# Editing a minibinder against a bacterial 4Fe-4S ferredoxin-type domain-containing protein

Target sequence: MGYHEWKSCIDACLQCAAVCNHCAASCTQEDDVNMMANCIALDMQCAAVCYTAAQLMSMGSDKAKAMCVICAELCEACGNECGKHDMKHCQECSQLCLACAQECRKMAA

Starting binder: SKKSLSMTLDKNNTLTTEYKKDDLSIKLEQKVDVDKKDDKATVTATKMTITHKGETFIFPNIPLQIIIKASGPHELALSAAKN

Predicted starting complex, target first:
Amino acid sequence: MGYHEWKSCIDACLQCAAVCNHCAASCTQEDDVNMMANCIALDMQCAAVCYTAAQLMSMGSDKAKAMCVICAELCEACGNECGKHDMKHCQECSQLCLACAQECRKMAA
Amino acid sequence: SKKSLSMTLDKNNTLTTEYKKDDLSIKLEQKVDVDKKDDKATVTATKMTITHKGETFIFPNIPLQIIIKASGPHELALSAAKN
């Protein structure tokens, strides 16, 4: 149990959190920020949950699996929302969020 | 699977995003600081509250911040409310 055993999921969550932060910041620079509102909202929540999940897994918390269930749900929601938009930052975020959701489901299983 | 996403701005300049699905609720509270001189609003995450299957997790220090136009937080809250 712990860091080495969960490293694949930890890395996926950290990568996903970073791309969600990048996507949220990039969405605020789009001409039609109103169309980006749901994407921004989910990006911010997804980044927060992914950083938290990585932290709990790294520390060997017995709450890590519960947080990964939550993380998988939010990463799937964020990935699906971002995937609706053609911008590169949205498509990159969608790909990494959906991959992270799969890693989190494996970890929580 | 009933999902909802809301974003609301209150009188204390707190922008709250809430995601709900089944037994899951994720609330992210963010403080808005408007700089009209530079036409910027700094939106800083301050607290995340997660309730899942009757269990509650509270995270009081979230190092997340974005900068948008001064009118942005209000516009985002109006746009999200329509969904």
């Amino acid at each position: 149990m712990g860091y080495h055993e969960w490293k694949s999921c930890i890395d996926a969550c950290l990568q996903c959190a970073a791309v969600c932060n990048h996507c949220a910041a990039s969405c605020t620079q789009e001409d039609d920020v109103n169309m980006m509102a749901n994407c921004i909202a989910l990006d911010m929540q997804c980044a927060a949950v992914c950083y938290t999940a990585a932290q709990l897994m790294s520390m060997g918390s017995d709450k890590a699996k519960a947080m990964c269930v939550i993380c998988a749900e939010l990463c799937e929601a964020c990935g699906n929302e971002c995937g609706k938009h053609d911008m590169k930052h949205c498509q990159e975020c969608s790909q990494l969020c959906l991959a992270c959701a799969q890693e989190c489901r494996k970890m929580a299983a | 699977s009933k999902k909802s996403l809301s974003m609301t701005l209150d009188k204390n300049n707190t922008l709250t995003t809430e995601y709900k699905k089944d037994d899951l609720s994720i609330k992210l509270e963010q403080k808005v600081d408007v700089d009209k001189k530079d036409d910027k609003a700094t939106v800083t995450a301050t607290k995340m509250t997660i309730t899942h299957k009757g269990e509650t997790f509270i995270f009081p220090n979230i190092p997340l911040q974005i900068i948008i136009k001064a009118s942005g937080p209000h516009e985002l809250a109006l746009s999200a409310a329509k969904n």

All structures here are computed, and each change in binding reflects a model's assessment of the predicted interface rather than a measurement.

## Round 1: E55T

E55, on the binder's fifth strand, forms a salt bridge with the target's K63. With threonine there, the design ranks far worse and is set aside. The model cannot place this binder reliably, so the lost charge pair is only a possible cause.

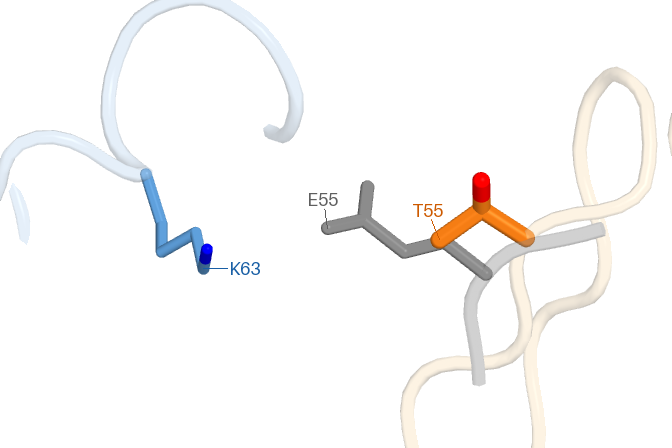
E55T beside target K63, with the old side chain in gray, the new one in orange and target residues in blue. In every panel, a dashed line is a polar contact in that particular model; the description keeps to bonds found in a majority of the models.

## Round 2: Q30R

Q30, on the binder's third strand, only grazes target M44. Predicted affinity falls sharply with arginine. R30 lies against M44 and hydrogen-bonds to its backbone, but the binder moves and several other contacts rearrange. The long, charged side chain may disturb the overall fit.

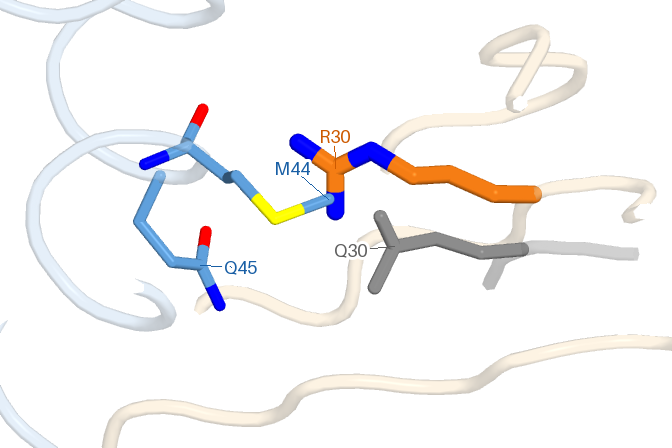
Q30R with target M44 and Q45.

## Round 3: F57L

The binder's F57, on the fifth strand, rests against target K63 and M67. The leucine variant is predicted to bind better and becomes the current lead. L57 keeps only the K63 contact, while binder T17 gains a hydrogen bond to target Q45 and binder L28 reaches target A48. A smaller side chain may let neighboring strands settle closer.

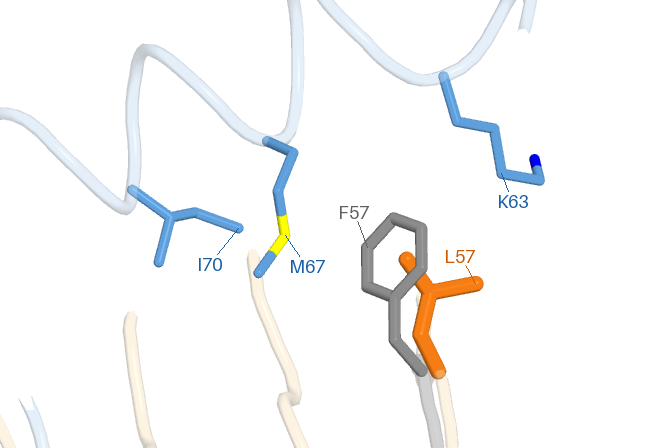
F57L with target K63, M67 and I70.

## Round 4: L64D

On the binder's sixth strand, L64 covers target A47, A48 and Y51. Aspartate ranks far worse. D64 makes no lasting contact, probably because a short, charged side chain cannot replace leucine on this largely nonpolar patch.

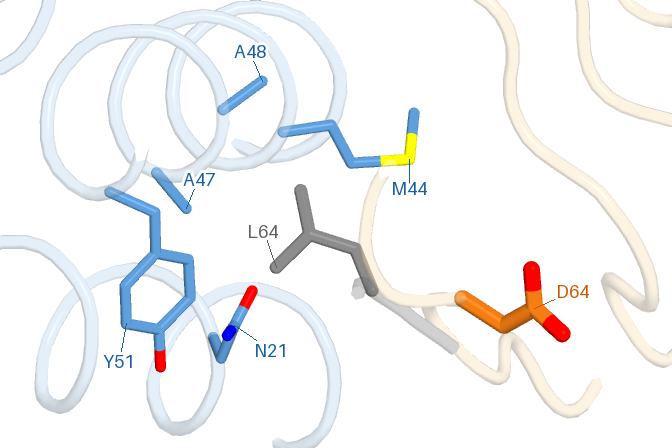
L64D with target N21, M44, A47, A48 and Y51.

## Round 5: L28F

L28, on the binder's third strand, meets target M44, Q45 and A48. Phenylalanine is predicted to bind much worse. The ring touches the same residues, but binder T17 loses its A41 contact and a hydrogen bond to Q45, and binder Y19 no longer lies against E73. The extra bulk may lift the adjacent strand.

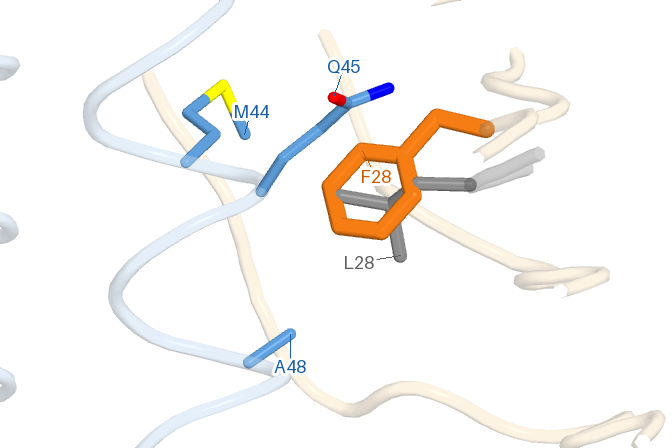
L28F with target M44, Q45 and A48.

## Round 6: Y19L

The binder's Y19, on the second strand, contacts target L42, E73, L74 and A77 and hydrogen-bonds to E73. With leucine, predicted affinity falls steeply. No dependable binding arrangement emerges, leaving open whether the ring or its hydroxyl matters more.

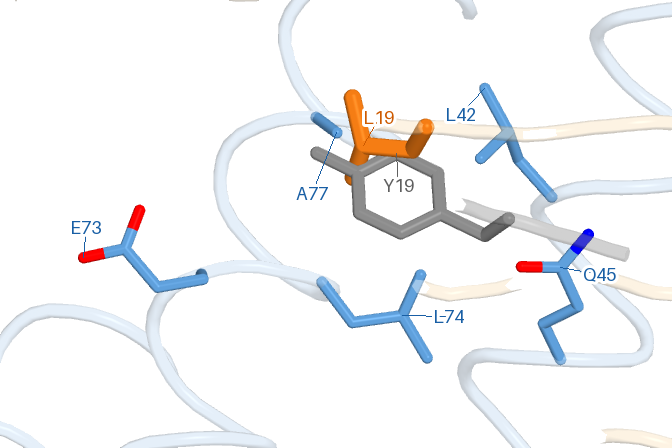
Y19L with target L42, Q45, E73, L74 and A77.

## Round 7: G72V

G72, in the binder's helix, has no consistent contact with the target. Valine ranks better and joins F57L in the current lead. V72 brushes target T28 and V33, and binder I66 gains a contact with A25, though binder M7 and L28 each lose one. Filling a small gap or restraining a flexible glycine site could explain the gain.

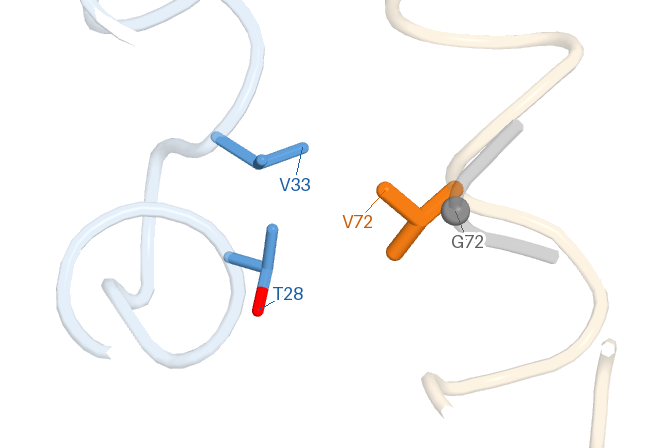
G72V with target T28 and V33.

## Round 8: H52I

H52, on the binder's fourth strand, leans on target I70. The isoleucine variant is predicted to bind worse. I52 hardly reaches I70, suggesting that the flat histidine ring fits better than a branched side chain, even beside a hydrophobic partner.

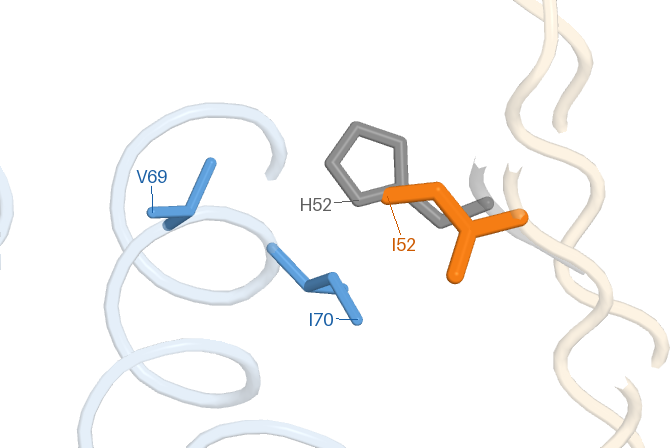
H52I with target V69 and I70.

## Round 9: K27Y

The binder's K27, on the third strand, makes glancing contact with target Q45. Tyrosine leaves predicted affinity about level and is not kept. Y27 is just as marginal, with contacts gained and lost elsewhere, so this side chain probably contributes little.

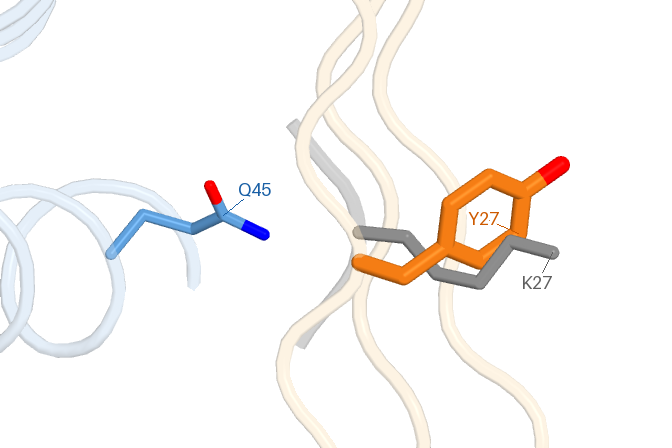
K27Y with target Q45.

## Round 10: L28S

In the current lead, binder L28 touches target M44 and Q45. Serine ranks far worse. S28 hydrogen-bonds to Q45 but gives up leucine's packing, while binder T17 loses a hydrogen bond to Q45 and binder L64 leaves Y51. Taken with L28F, this suggests a site that needs a nonpolar side chain of about leucine's size.

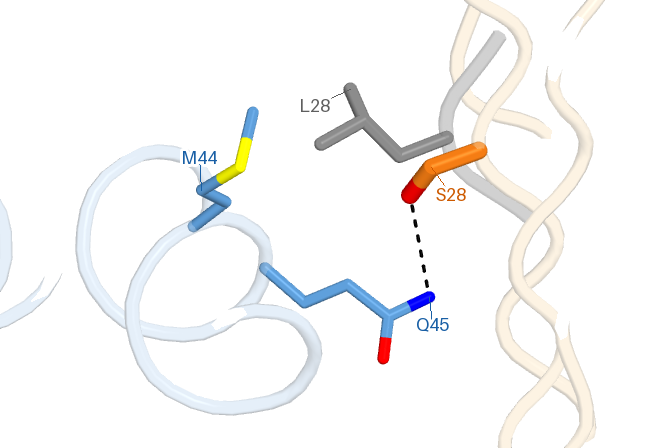
L28S with target M44 and Q45.

## Round 11: K21N

K21, on the binder's second strand, lies against target E73 and forms a salt bridge with it. Asparagine ranks about the same, and the current lead stands. The new side chain hydrogen-bonds to E73, so a neutral polar partner appears sufficient.

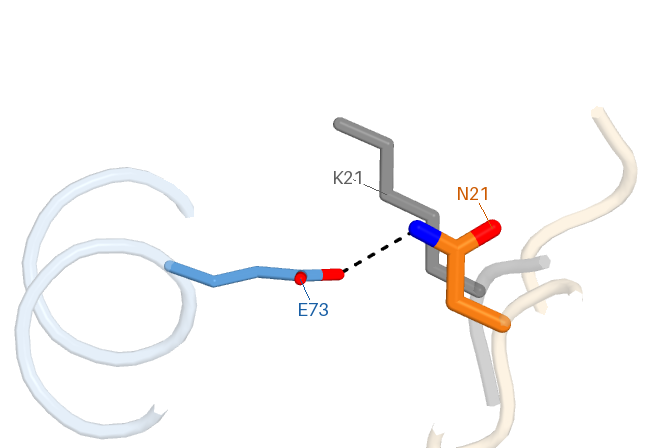
K21N with target E73.

## Round 12: M48V

The binder's M48, on the fourth strand, spans target A48 and V49. Predicted affinity falls a long way with valine. It only skims A48 and misses V49, and binder T17 loses a hydrogen bond to Q45. Binder I62 now meets A48, but apparently cannot make up for methionine's reach.

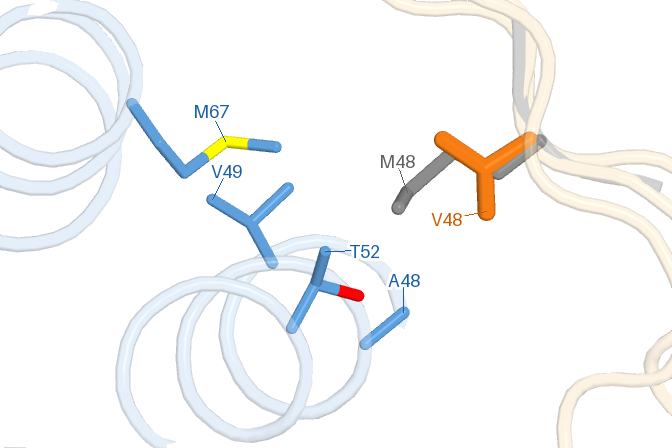
M48V with target A48, V49, T52 and M67.

## Round 13: L5R

L5, on the binder's first strand, nestles against target N38, A41 and L42. The arginine variant is predicted to bind far worse. R5 retains only L42, and binder I26 loses its packing against Q45. A flexible, charged chain probably covers this patch less well than leucine.

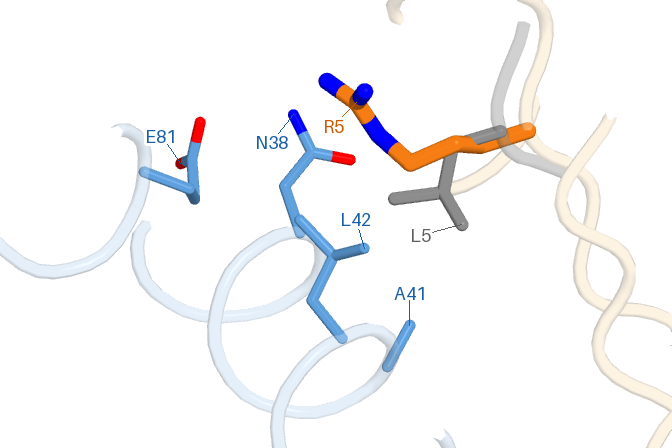
L5R with target N38, A41, L42 and E81.

## Round 14: L76K

From the binder's helix, L76 contacts target A37 and I40. Lysine brings a large fall in predicted affinity. K76 finds no stable partner, and nearby binder S79 loses its contact and hydrogen bond with target N34. Leucine likely anchors the helix on a hydrophobic spot unsuited to charge.

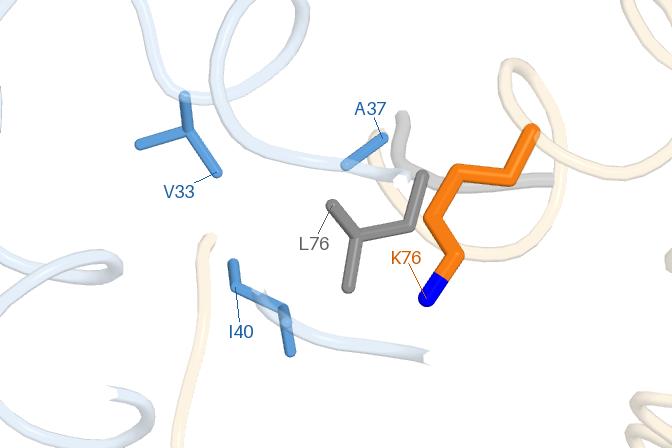
L76K with target V33, A37 and I40.

## Round 15: L5A

Binder L5, which touches target N38, A41 and L42, is now shortened to alanine. The design ranks much worse. A5 holds none of those contacts. Since arginine also ranks poorly, the position seems to need both nonpolar character and enough bulk.

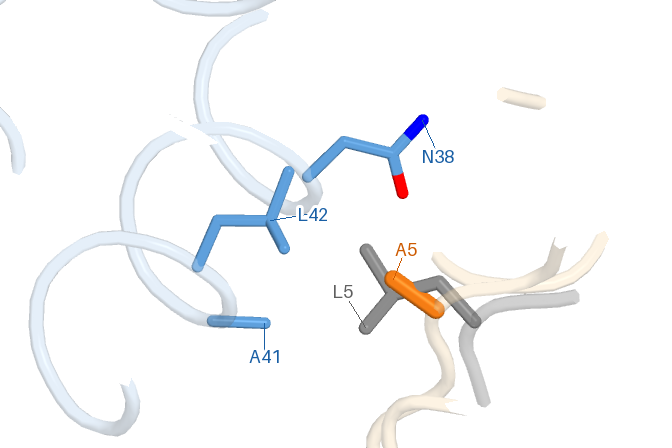
L5A with target N38, A41 and L42.

## Round 16: Q30D

Binder Q30, in faint contact with target M44, becomes aspartate. Predicted affinity falls. D30 touches M44 just as lightly, so the contacts do not explain the result. Both charges rank below glutamine here, hinting at a preference for a neutral residue.

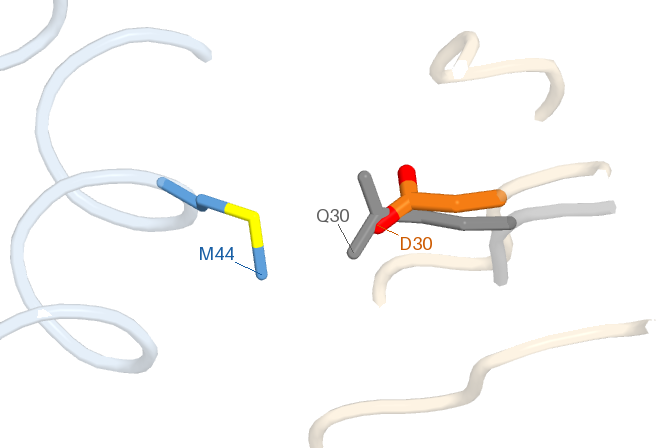
Q30D with target M44.

## Round 17: L64F

Binder L64 now sits against target A48 and Y51. With phenylalanine, the design is predicted to bind far worse. F64 leaves both for target N21 and M44, and binder T17 loses A41. The ring may be too large for leucine's place, so alongside L64D this points to shape as well as hydrophobicity.

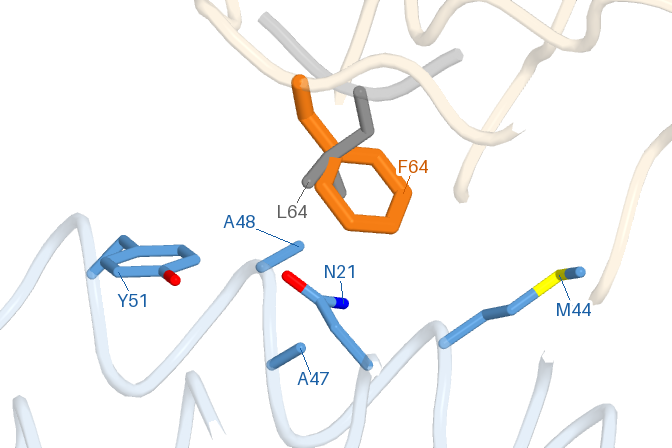
L64F with target N21, M44, A47, A48 and Y51.

## Round 18: A80V

A80, in the loop after the binder's helix, makes no persistent target contact. With valine, predicted affinity rises, and the edit enters the current lead. V80 reaches target A37, plausibly extending the nonpolar patch formed by binder L76. The gain comes despite binder T17 losing a hydrogen bond to Q45.

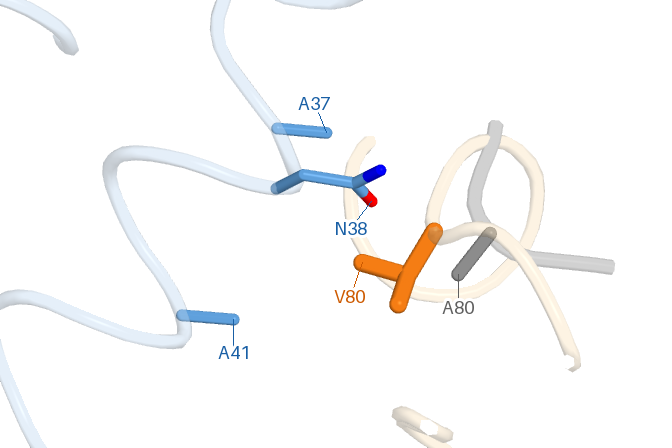
A80V with target A37, N38 and A41.

## Round 19: Y19L

In the current lead, binder Y19 touches target L42, L74 and A77, with no hydrogen bond to E73. Leucine again ranks far worse. L19 keeps only L42, and binder L57 loses target K63. With that hydrogen bond already absent, the ring's broad coverage is the likelier reason tyrosine is favored.

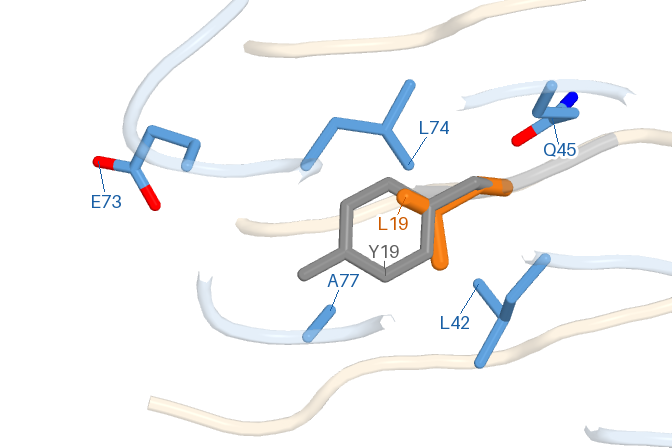
Y19L in the current lead, with target L42, Q45, E73, L74 and A77.

## The final design

The best design carries F57L, G72V and A80V. It is predicted to bind far better than the starting binder, and its interface is modelled with confidence.

Final binder: SKKSLSMTLDKNNTLTTEYKKDDLSIKLEQKVDVDKKDDKATVTATKMTITHKGETLIFPNIPLQIIIKASVPHELALSVAKN

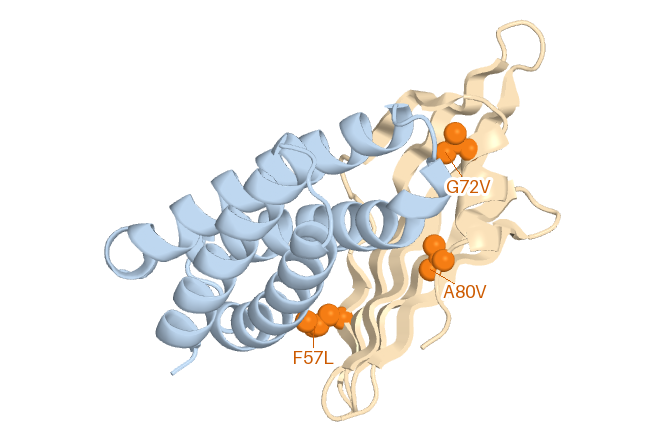
The final complex, with the target in pale blue, the binder in pale orange and the side chains that differ from the start as orange spheres.

## What this target wants from a binder

The predictions favor strands that lay well-fitted, mostly nonpolar side chains across the target's helices. On the binder, that means leucine at 5 against target N38, A41 and L42, tyrosine at 19 over L42, L74 and A77, leucine at 28 against M44 and Q45, methionine at 48 across A48 and V49, and leucine at 64 beside A48. Binder T17 and I26 make backbone hydrogen bonds with target Q45, though neither was edited.

In and after the binder's helix, the predictions favor leucine at 76 against target A37 and I40, with valines at 72 and 80. Elsewhere on the binder they prefer histidine to isoleucine at 52, leucine to phenylalanine at 57, and glutamate to threonine at 55, which starts out paired with target K63. Positions 21 and 27 each tolerate the one replacement tried.

The edits to avoid, by these predictions, are new charges at binder positions 5, 30, 64 and 76, smaller side chains at 5, 19, 28 and 48, and phenylalanine at 28 or 64. A new hydrogen bond, as with Q30R or L28S, does not by itself make up for a poorer fit.